# Reshaping a minibinder against an HPt domain

A histidine on a helix is the most distinctive residue of this site, which lies on an HPt domain-containing protein from Chloroflexota. Around it are small residues, a patch of leucines and scattered charges. The binder is a 64-residue miniprotein that meets this surface with two helices and their connecting loop.

Target sequence: MTQSYADKDSTTLPIWDRAAALRRLDGDEALLSELMDMLLNQIEEGIAHFAEAIERGDARGVEQTAHSLKGASASLGAERFRQCAFHLEQIGRSGDLSDAANALAKLREEAHLLRQAFRS

Starting binder: SLIEAIEERNRIKIERIWKEFLDYFENNPGGDPSDAEVAEYYLEKIKAVQRREKALVAAVRAAQ

Structure prediction before any mutation:
Amino acid sequence: MTQSYADKDSTTLPIWDRAAALRRLDGDEALLSELMDMLLNQIEEGIAHFAEAIERGDARGVEQTAHSLKGASASLGAERFRQCAFHLEQIGRSGDLSDAANALAKLREEAHLLRQAFRS
Amino acid sequence: SLIEAIEERNRIKIERIWKEFLDYFENNPGGDPSDAEVAEYYLEKIKAVQRREKALVAAVRAAQ
Repeated sequence: MTQSYADKDSTTLPIWDRAAALRRLDGDEALLSELMDMLLNQIEEGIAHFAEAIERGDARGVEQTAHSLKGASASLGAERFRQCAFHLEQIGRSGDLSDAANALAKLREEAHLLRQAFRS
Repeated sequence: SLIEAIEERNRIKIERIWKEFLDYFENNPGGDPSDAEVAEYYLEKIKAVQRREKALVAAVRAAQ
């Protein structure tokens, strides 16, 4: 097991910063759980929308979907996921979807990890 | 029960605010600090609804 794959920068971020999210919600665990359910459901819908938009070459749709997920995830301690959403937003904004499929694959992996962290 | 009905109505209110939040961001691919301010605004709305529910549930329990 390697010791330093996340030593000194944003890659040291937890998959889900539950403590920060809980603090933002004034310690309300039931509210946190409810909002996390809503976020994870929106992420699943967003992944489907990304796949469809990329297939159509719809850069505007990629940008809009990514912006929505970026805003929602920032509030609930999902900074790693937010960074993936931001990357897709930049791809969509550029109009060049050449890297979009790879970026979506990374976002999908981070969404899976986030859901696992919420379930545990 | 009355408490269960209060909690369900509250869940609906929170879900509506969450959808407004998502709709705003989808339609306003805007900058940076204003995004953080908007997110804070919607979270404060949700927290206010939750505080009201807690107060109502407490009042109902005190009356029983």

All structures and binding effects described here are computed, not measured. Each round makes substitutions in the binder and compares the variant with the parent sequence, the best design up to that point.

At the start, the binder's first helix lays Trp18, Phe21 and Phe25 along the target, and its loop reaches the target's His67. The second helix supplies nonpolar Leu43 and Ile46, along with charged Asp35, Lys47 and Lys54.

## Round 1: tyrosine in place of Phe21, phenylalanine in place of Lys47

The Tyr21/Phe47 variant is predicted to bind far less tightly than the parent sequence, and no reliable complex emerges. In the parent, Phe21 rests on the target's Ala72, while Lys47 forms a salt bridge with the target's Asp26 and a hydrogen bond to its Arg24 backbone. Phenylalanine can make neither bond, and tyrosine adds a hydroxyl near a nonpolar contact. Either change could be responsible.

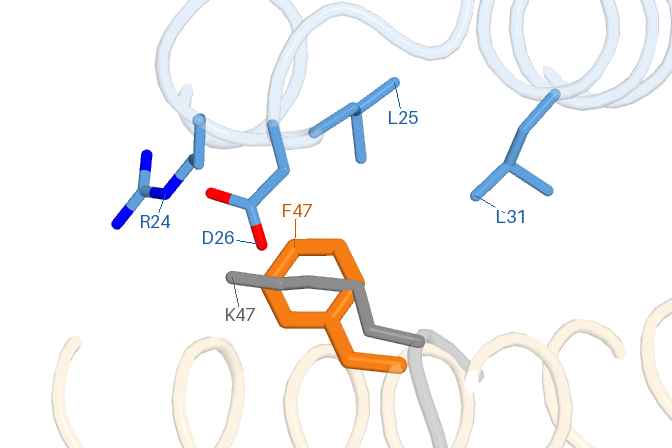
Phenylalanine in place of Lys47 near target Arg24, Leu25, Asp26 and Leu31, with the old side chain gray, the new one orange and target residues blue. Each close-up shows one of several predicted models, with close polar atoms joined by dashes; only those that persist from model to model count as bonds in the text.

## Round 2: histidine in place of Arg11 and of Lys47

Given both histidines, the binder is expected to bind about as strongly, but in a different pose. Arg11 only grazes the target's Glu34, whereas His11 hydrogen-bonds to its Glu45. His47 trades the lysine's partners for a hydrogen bond to Glu34. Because the binder has moved, the tie does not show that histidine can do the lysine's job. The parent is kept.

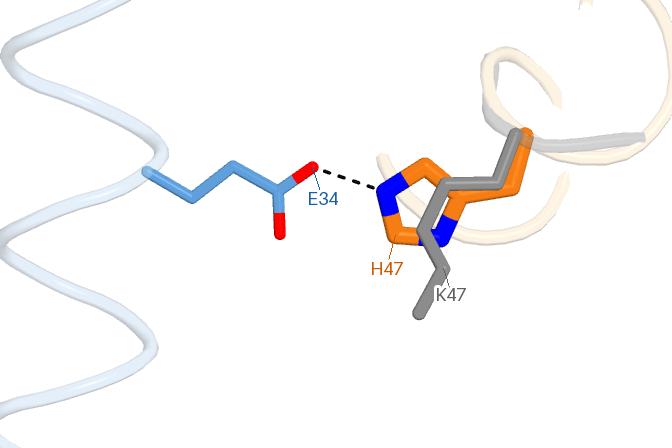
Histidine in place of Lys47 beside target Glu34, with the old binder laid onto the new pose.

## Round 3: lysine in place of Glu15

With Lys15, modelled binding holds steady. Both side chains lie against the target's Met38, suggesting that their methylene groups matter more than their charge. The binder's Ile46 loses touch with target Leu35 at no evident cost. The parent is unchanged.

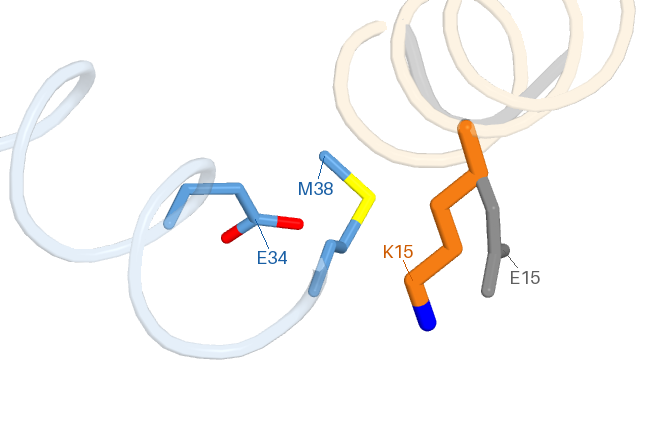
Lysine in place of Glu15, with target Glu34 and Met38.

## Round 4: phenylalanine in place of Leu43

In silico, Phe43 looks like an upgrade. Leucine at this second-helix position touches the target's Arg24 and Ser75. The ring keeps those contacts and also reaches Leu25, Leu35 and Leu76, probably filling a hydrophobic hollow that leucine leaves partly empty. This variant becomes the parent sequence.

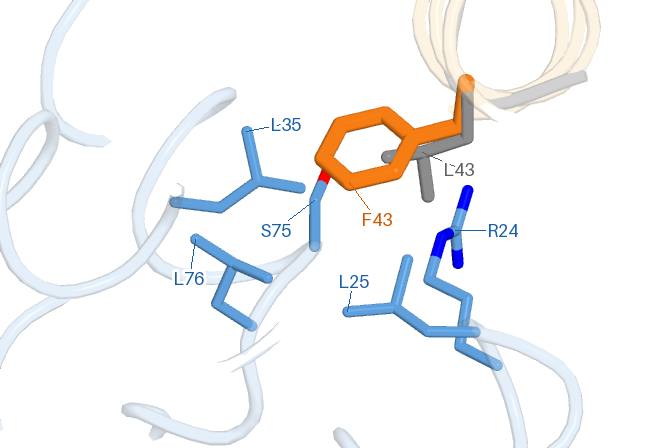
Phenylalanine in place of Leu43 among target Arg24, Leu25, Leu35, Ser75 and Leu76.

## Round 5: tyrosine in place of Phe25, methionine in place of Phe43

Judged against the new parent, the Tyr25/Met43 variant has a looser predicted hold. Tyr25 covers the target's His67, Ser68 and Gly71 just as phenylalanine does, but Met43 retains only Arg24. Lost packing against the leucines is the likelier cause, although tyrosine may contribute. Several of the parent's other contacts also disappear: binder Glu26 with target Gln64, Pro29 with Glu63, and the hydrogen bond from Asp35 to His67. Phe25 and Phe43 stay.

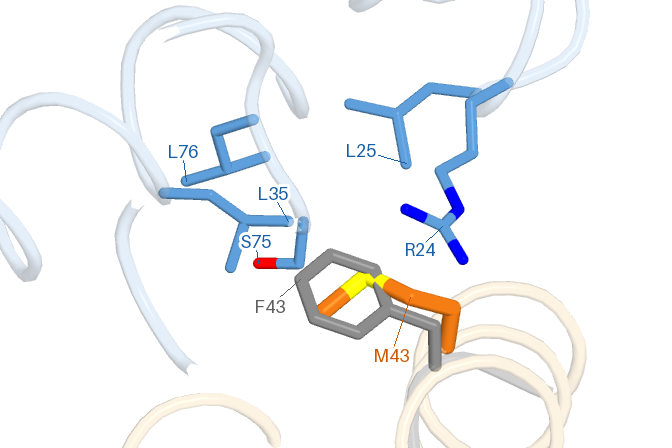
Methionine in place of Phe43, with target Arg24, Leu25, Leu35, Ser75 and Leu76.

## Round 6: histidine in place of Arg11, isoleucine in place of Trp18

If His11 and Ile18 are introduced, the computed verdict is severe impairment, with no dependable pose. Arg11 in this parent leans on the target's Glu34, while Trp18 spans its Met38, Leu39, Ala72 and Leu76. Isoleucine is hydrophobic but much too small to cover the same area. Suspicion falls on it, though it is not tested alone, and both substitutions are discarded.

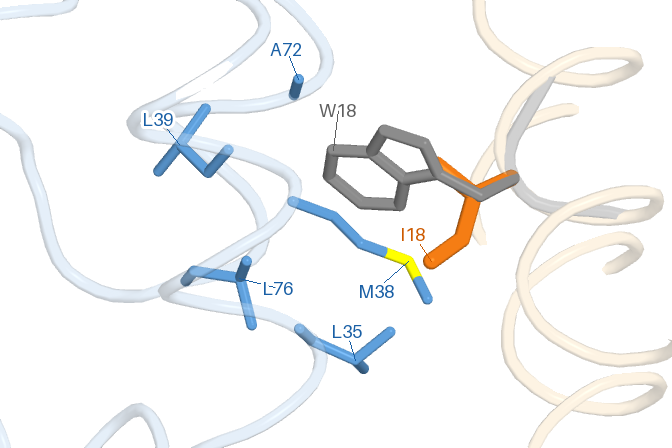
Isoleucine in place of Trp18, laid onto the earlier design's pose, with target Leu35, Met38, Leu39, Ala72 and Leu76.

## Round 7: serine in place of Ile14, histidine in place of Leu22

The Ser14/His22 variant is predicted to bind much less tightly, and its position on the target is uncertain. Ile14 normally meets the target's Leu31, and Leu22 its Gln42. Both substitutions make the binding face of the first helix more polar, which plausibly reduces the benefit of burying it. Their effects cannot be separated, and neither is kept.

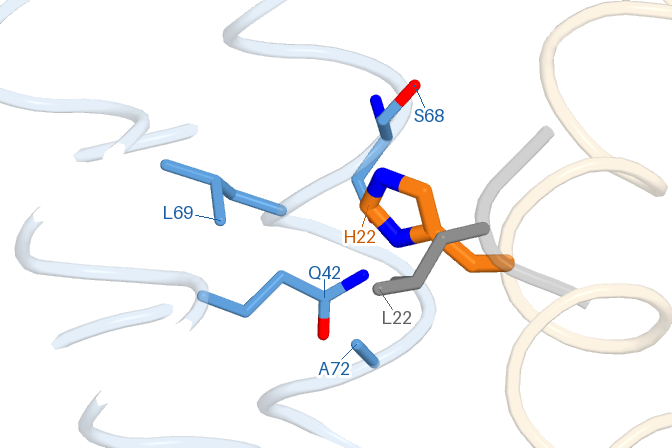
Histidine in place of Leu22 near target Gln42, Ser68, Leu69 and Ala72.

## Round 8: tryptophan in place of Phe25

Edited to carry Trp25, the binder is expected to bind less strongly. The indole still lies over the target's His67 and Gly71, and a backbone hydrogen bond to His67 appears, but contact with Ser68 is lost. Binder Glu26 and Pro29 also lose their partners. The larger ring may push this end of the binder out of register, and Phe25 is retained.

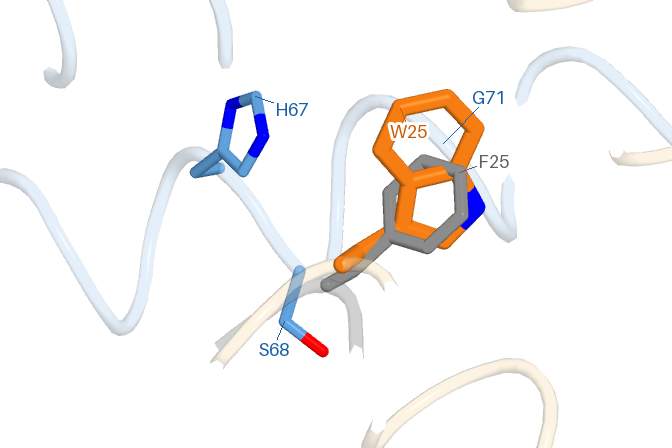
Tryptophan in place of Phe25, with target His67, Ser68 and Gly71.

## Round 9: tryptophan in place of Glu26, leucine in place of Glu40

With Trp26 and Leu40, modelled binding drops. Trp26 extends the glutamate's contact with target Gln64 to Thr65 and adds a backbone hydrogen bond to Gln64. Position 40, on the second helix, makes no lasting target contact in either form. Meanwhile, the salt bridge from binder Asp35 to target Lys70 breaks, which may outweigh the added packing. The parent stands.

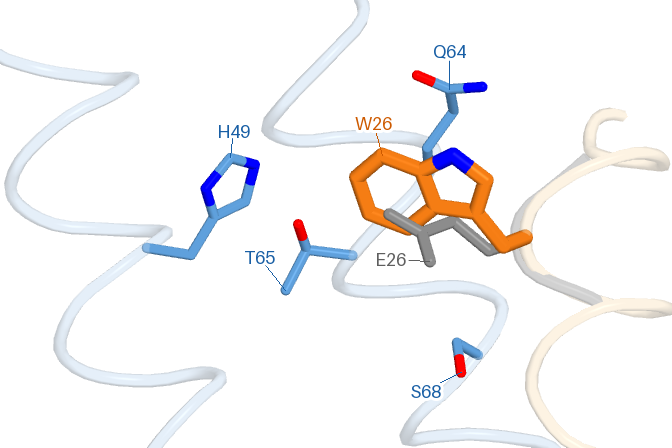
Tryptophan in place of Glu26, with target His49, Gln64, Thr65 and Ser68.

## Round 10: glutamine in place of Asn28, serine in place of Ala39

In silico, Gln28 with Ser39 looks like a downgrade. Loop residue 28 keeps its backbone hydrogen bond to the target's His67, and Ser39, like alanine, only brushes Arg24 and Ser75. Binder Glu26 shifts from target Gln64 to Ser68. These small changes do not clearly explain the loss, and the variant is set aside.

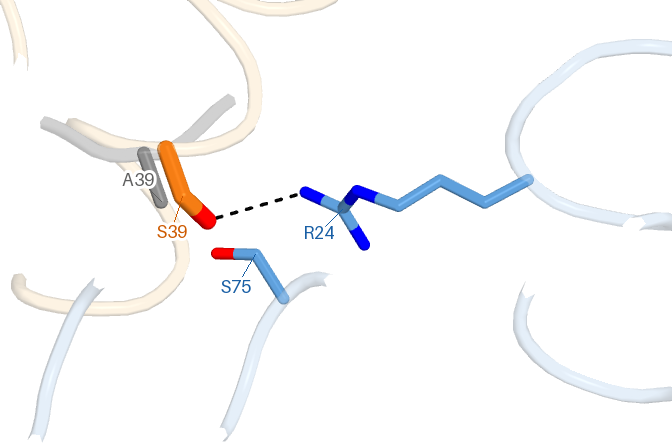
Serine in place of Ala39 near target Arg24 and Ser75.

## Round 11: aspartate in place of Gly30

Judged against the parent, the Asp30 variant has a looser computed hold. Neither residue engages the target directly, yet binder Pro29 leaves the target's Glu63 and His67, and Glu26 leaves Gln64. Glycine permits backbone angles that other residues resist, so aspartate may reshape this proline-containing loop. Gly30 stays.

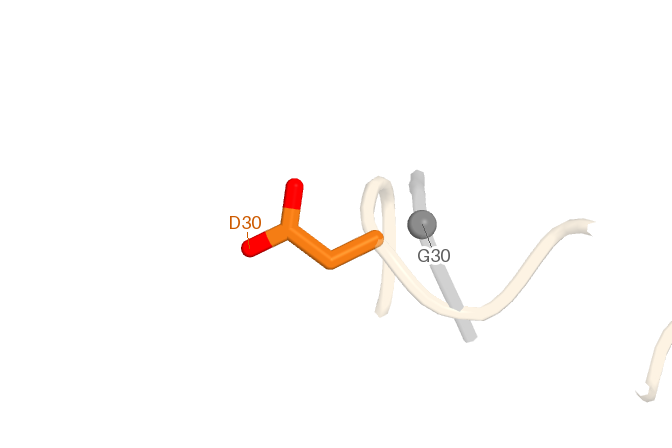
Aspartate in place of Gly30, with no target residue close enough to be drawn.

## Round 12: alanine in place of Asp35, valine in place of Ile46

If Ala35 and Val46 are introduced, the predicted verdict is a large impairment. Alanine forfeits the aspartate's salt bridge to target Lys70 and hydrogen bond to His67. Valine, a carbon shorter than isoleucine, keeps the target's Leu31 but loses its Leu35. Binder Glu26 and Pro29 come away too. Since round 3 tolerates losing the Leu35 contact, the missing carboxylate is the stronger suspect. Neither substitution is carried forward.

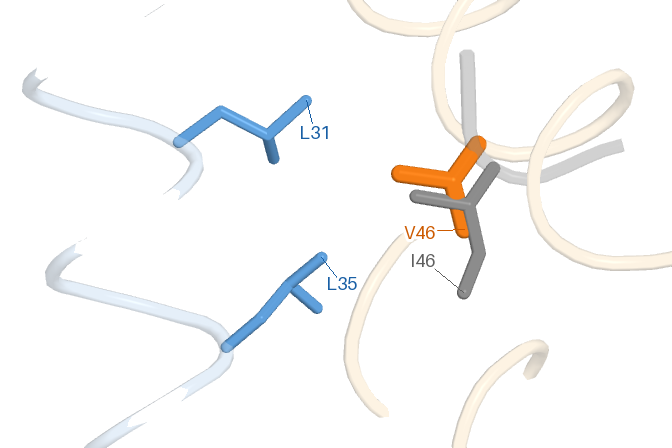
Valine in place of Ile46, with target Leu31 and Leu35.

## Round 13: tryptophan in place of Phe21, aspartate in place of Glu26

The Trp21/Asp26 variant is predicted to bind less tightly than the parent. Trp21 spreads from the target's Ala72 onto Gly71 and Ser75, and the binder's Asp26 hydrogen-bonds to Ser68 instead of touching Gln64. However, binder Pro29 disengages and Asp35 loses its hydrogen bond to target His67. Extra bulk or the shorter acid may displace the loop. The parent is retained.

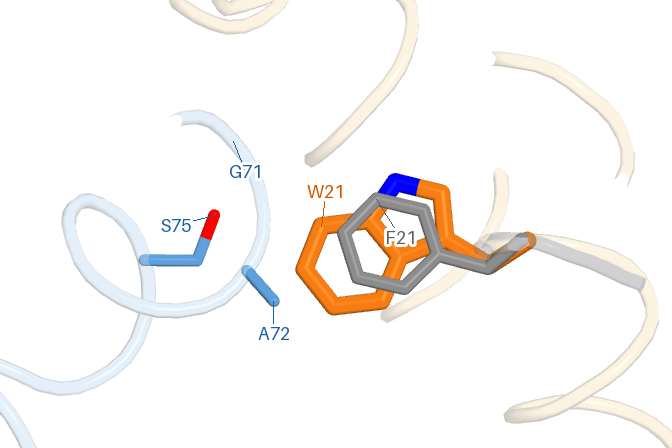
Tryptophan in place of Phe21, with target Gly71, Ala72 and Ser75.

## Round 14: glutamate in place of Phe21

With Glu21 alone, the binder is expected to bind far less strongly. Contact with the target's Ala72 vanishes, binder Phe43 slips off target Leu35 and Leu76, and Lys47 no longer packs against target Asp26. A carboxylate is costly to bury beside a methyl group, and it seems to unsettle the neighbouring hydrophobic cluster. The substitution is discarded.

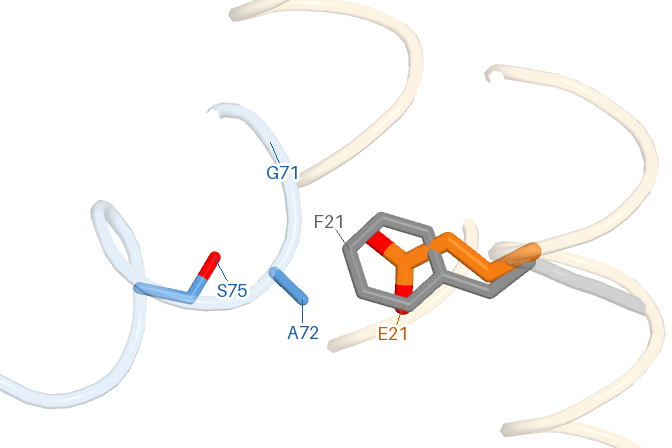
Glutamate in place of Phe21, with target Gly71, Ala72 and Ser75.

## Round 15: lysine in place of Glu26

With Lys26, modelled binding stays about level. Lysine rests against the target's Gln64 as glutamate does, so this uncharged partner appears to accept a long side chain of either charge. The parent keeps Glu26.

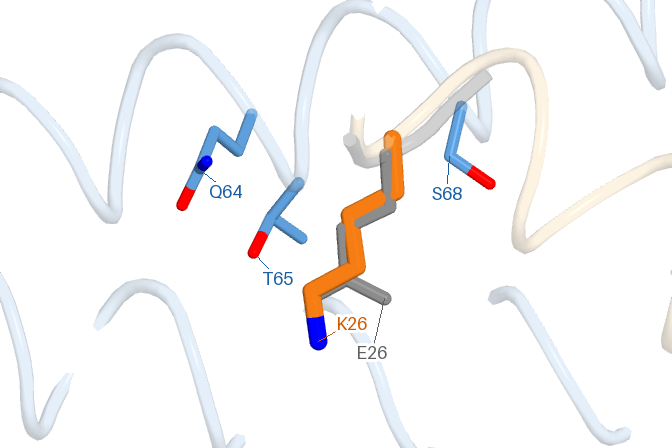
Lysine in place of Glu26, with target Gln64, Thr65 and Ser68.

## Round 16: leucine in place of Phe21 and of Pro29

In silico, the pair of leucines looks like an upgrade. Leu21 preserves the nonpolar contact with the target's Ala72. Leu29 keeps the proline's partners, Glu63 and His67, and adds Gln64. Binder Phe25 gains a backbone hydrogen bond to His67, and Asp35 now packs against that histidine as well. A smaller residue at 21, a more flexible loop, or both may let the binder settle closer. This variant becomes the parent sequence.

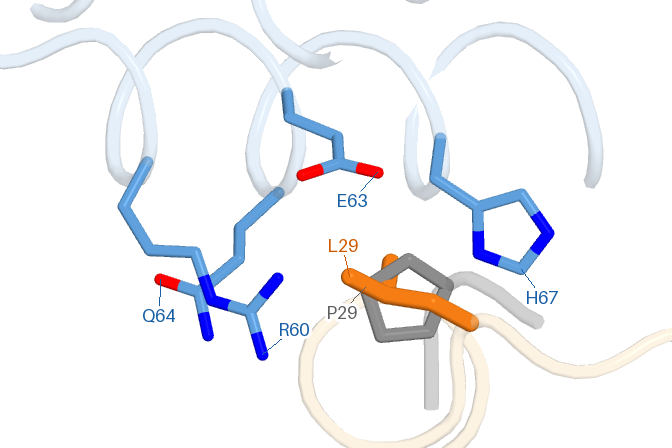
Leucine in place of Pro29, with target Arg60, Glu63, Gln64 and His67.

## Round 17: aspartate in place of Gly30

Judged against the new parent, the Asp30 variant's predicted hold is neither firmer nor looser. Position 30 again makes no lasting target contact. The penalty of round 11 evidently depends on context, perhaps because a loop without Pro29 accommodates aspartate more easily. The parent is kept.

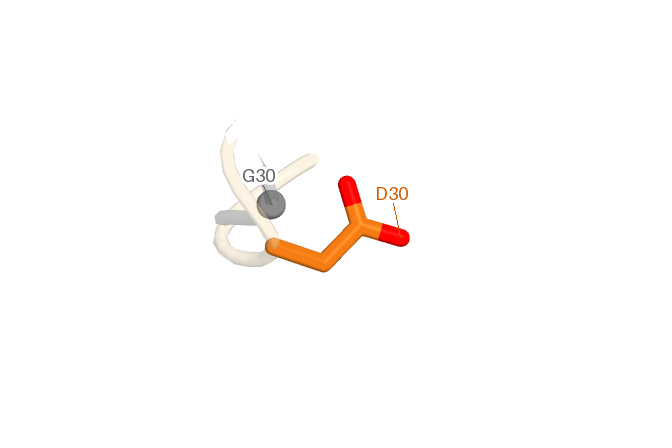
Aspartate in place of Gly30, with no target residue near enough to show.

## The resulting design

The best design comes from round 16 and carries Leu21, Leu29 and Phe43. It has a confidently modelled interface and is predicted to bind far better than the starting binder.

Final sequence: SLIEAIEERNRIKIERIWKELLDYFENNLGGDPSDAEVAEYYFEKIKAVQRREKALVAAVRAAQ

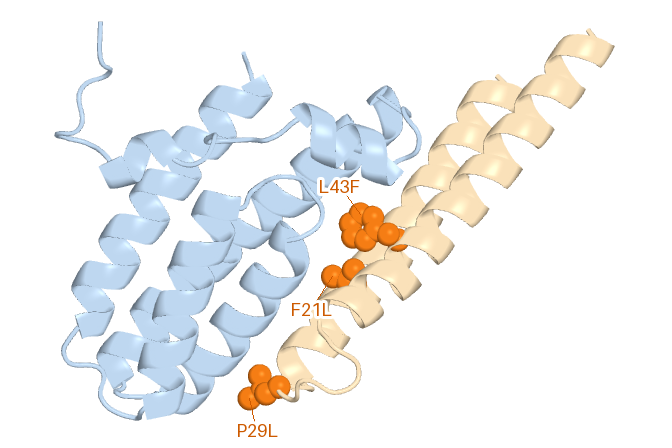
The final complex, with the target pale blue, the binder pale orange and side chains that differ from the start as orange spheres.

## What the target asks of a binder

The predictions favor a hydrophobic centre with side chains sized to their sites. The clearest case is binder Phe43, against the target's Leu25, Leu35 and Leu76. Position 21 suits a nonpolar residue over target Ala72, and position 25 suits phenylalanine over His67, Ser68 and Gly71. Leu29, tested only together with Leu21, covers the target's Glu63, Gln64 and His67.

Paired substitutions suggest keeping the binder's broad Trp18 and its aliphatic Ile14, Leu22 and Ile46. They also support complementary charges at the edges, with binder Asp35 facing target Lys70 and binder Lys47 facing target Asp26. Positions 15 and 26 accept either glutamate or lysine.

The predictions argue against an acid at binder position 21, tryptophan at 25 and, less directly, smaller side chains at 18 or 43. Added bulk is best avoided where it costs the contacts around the target's His67 and Lys70.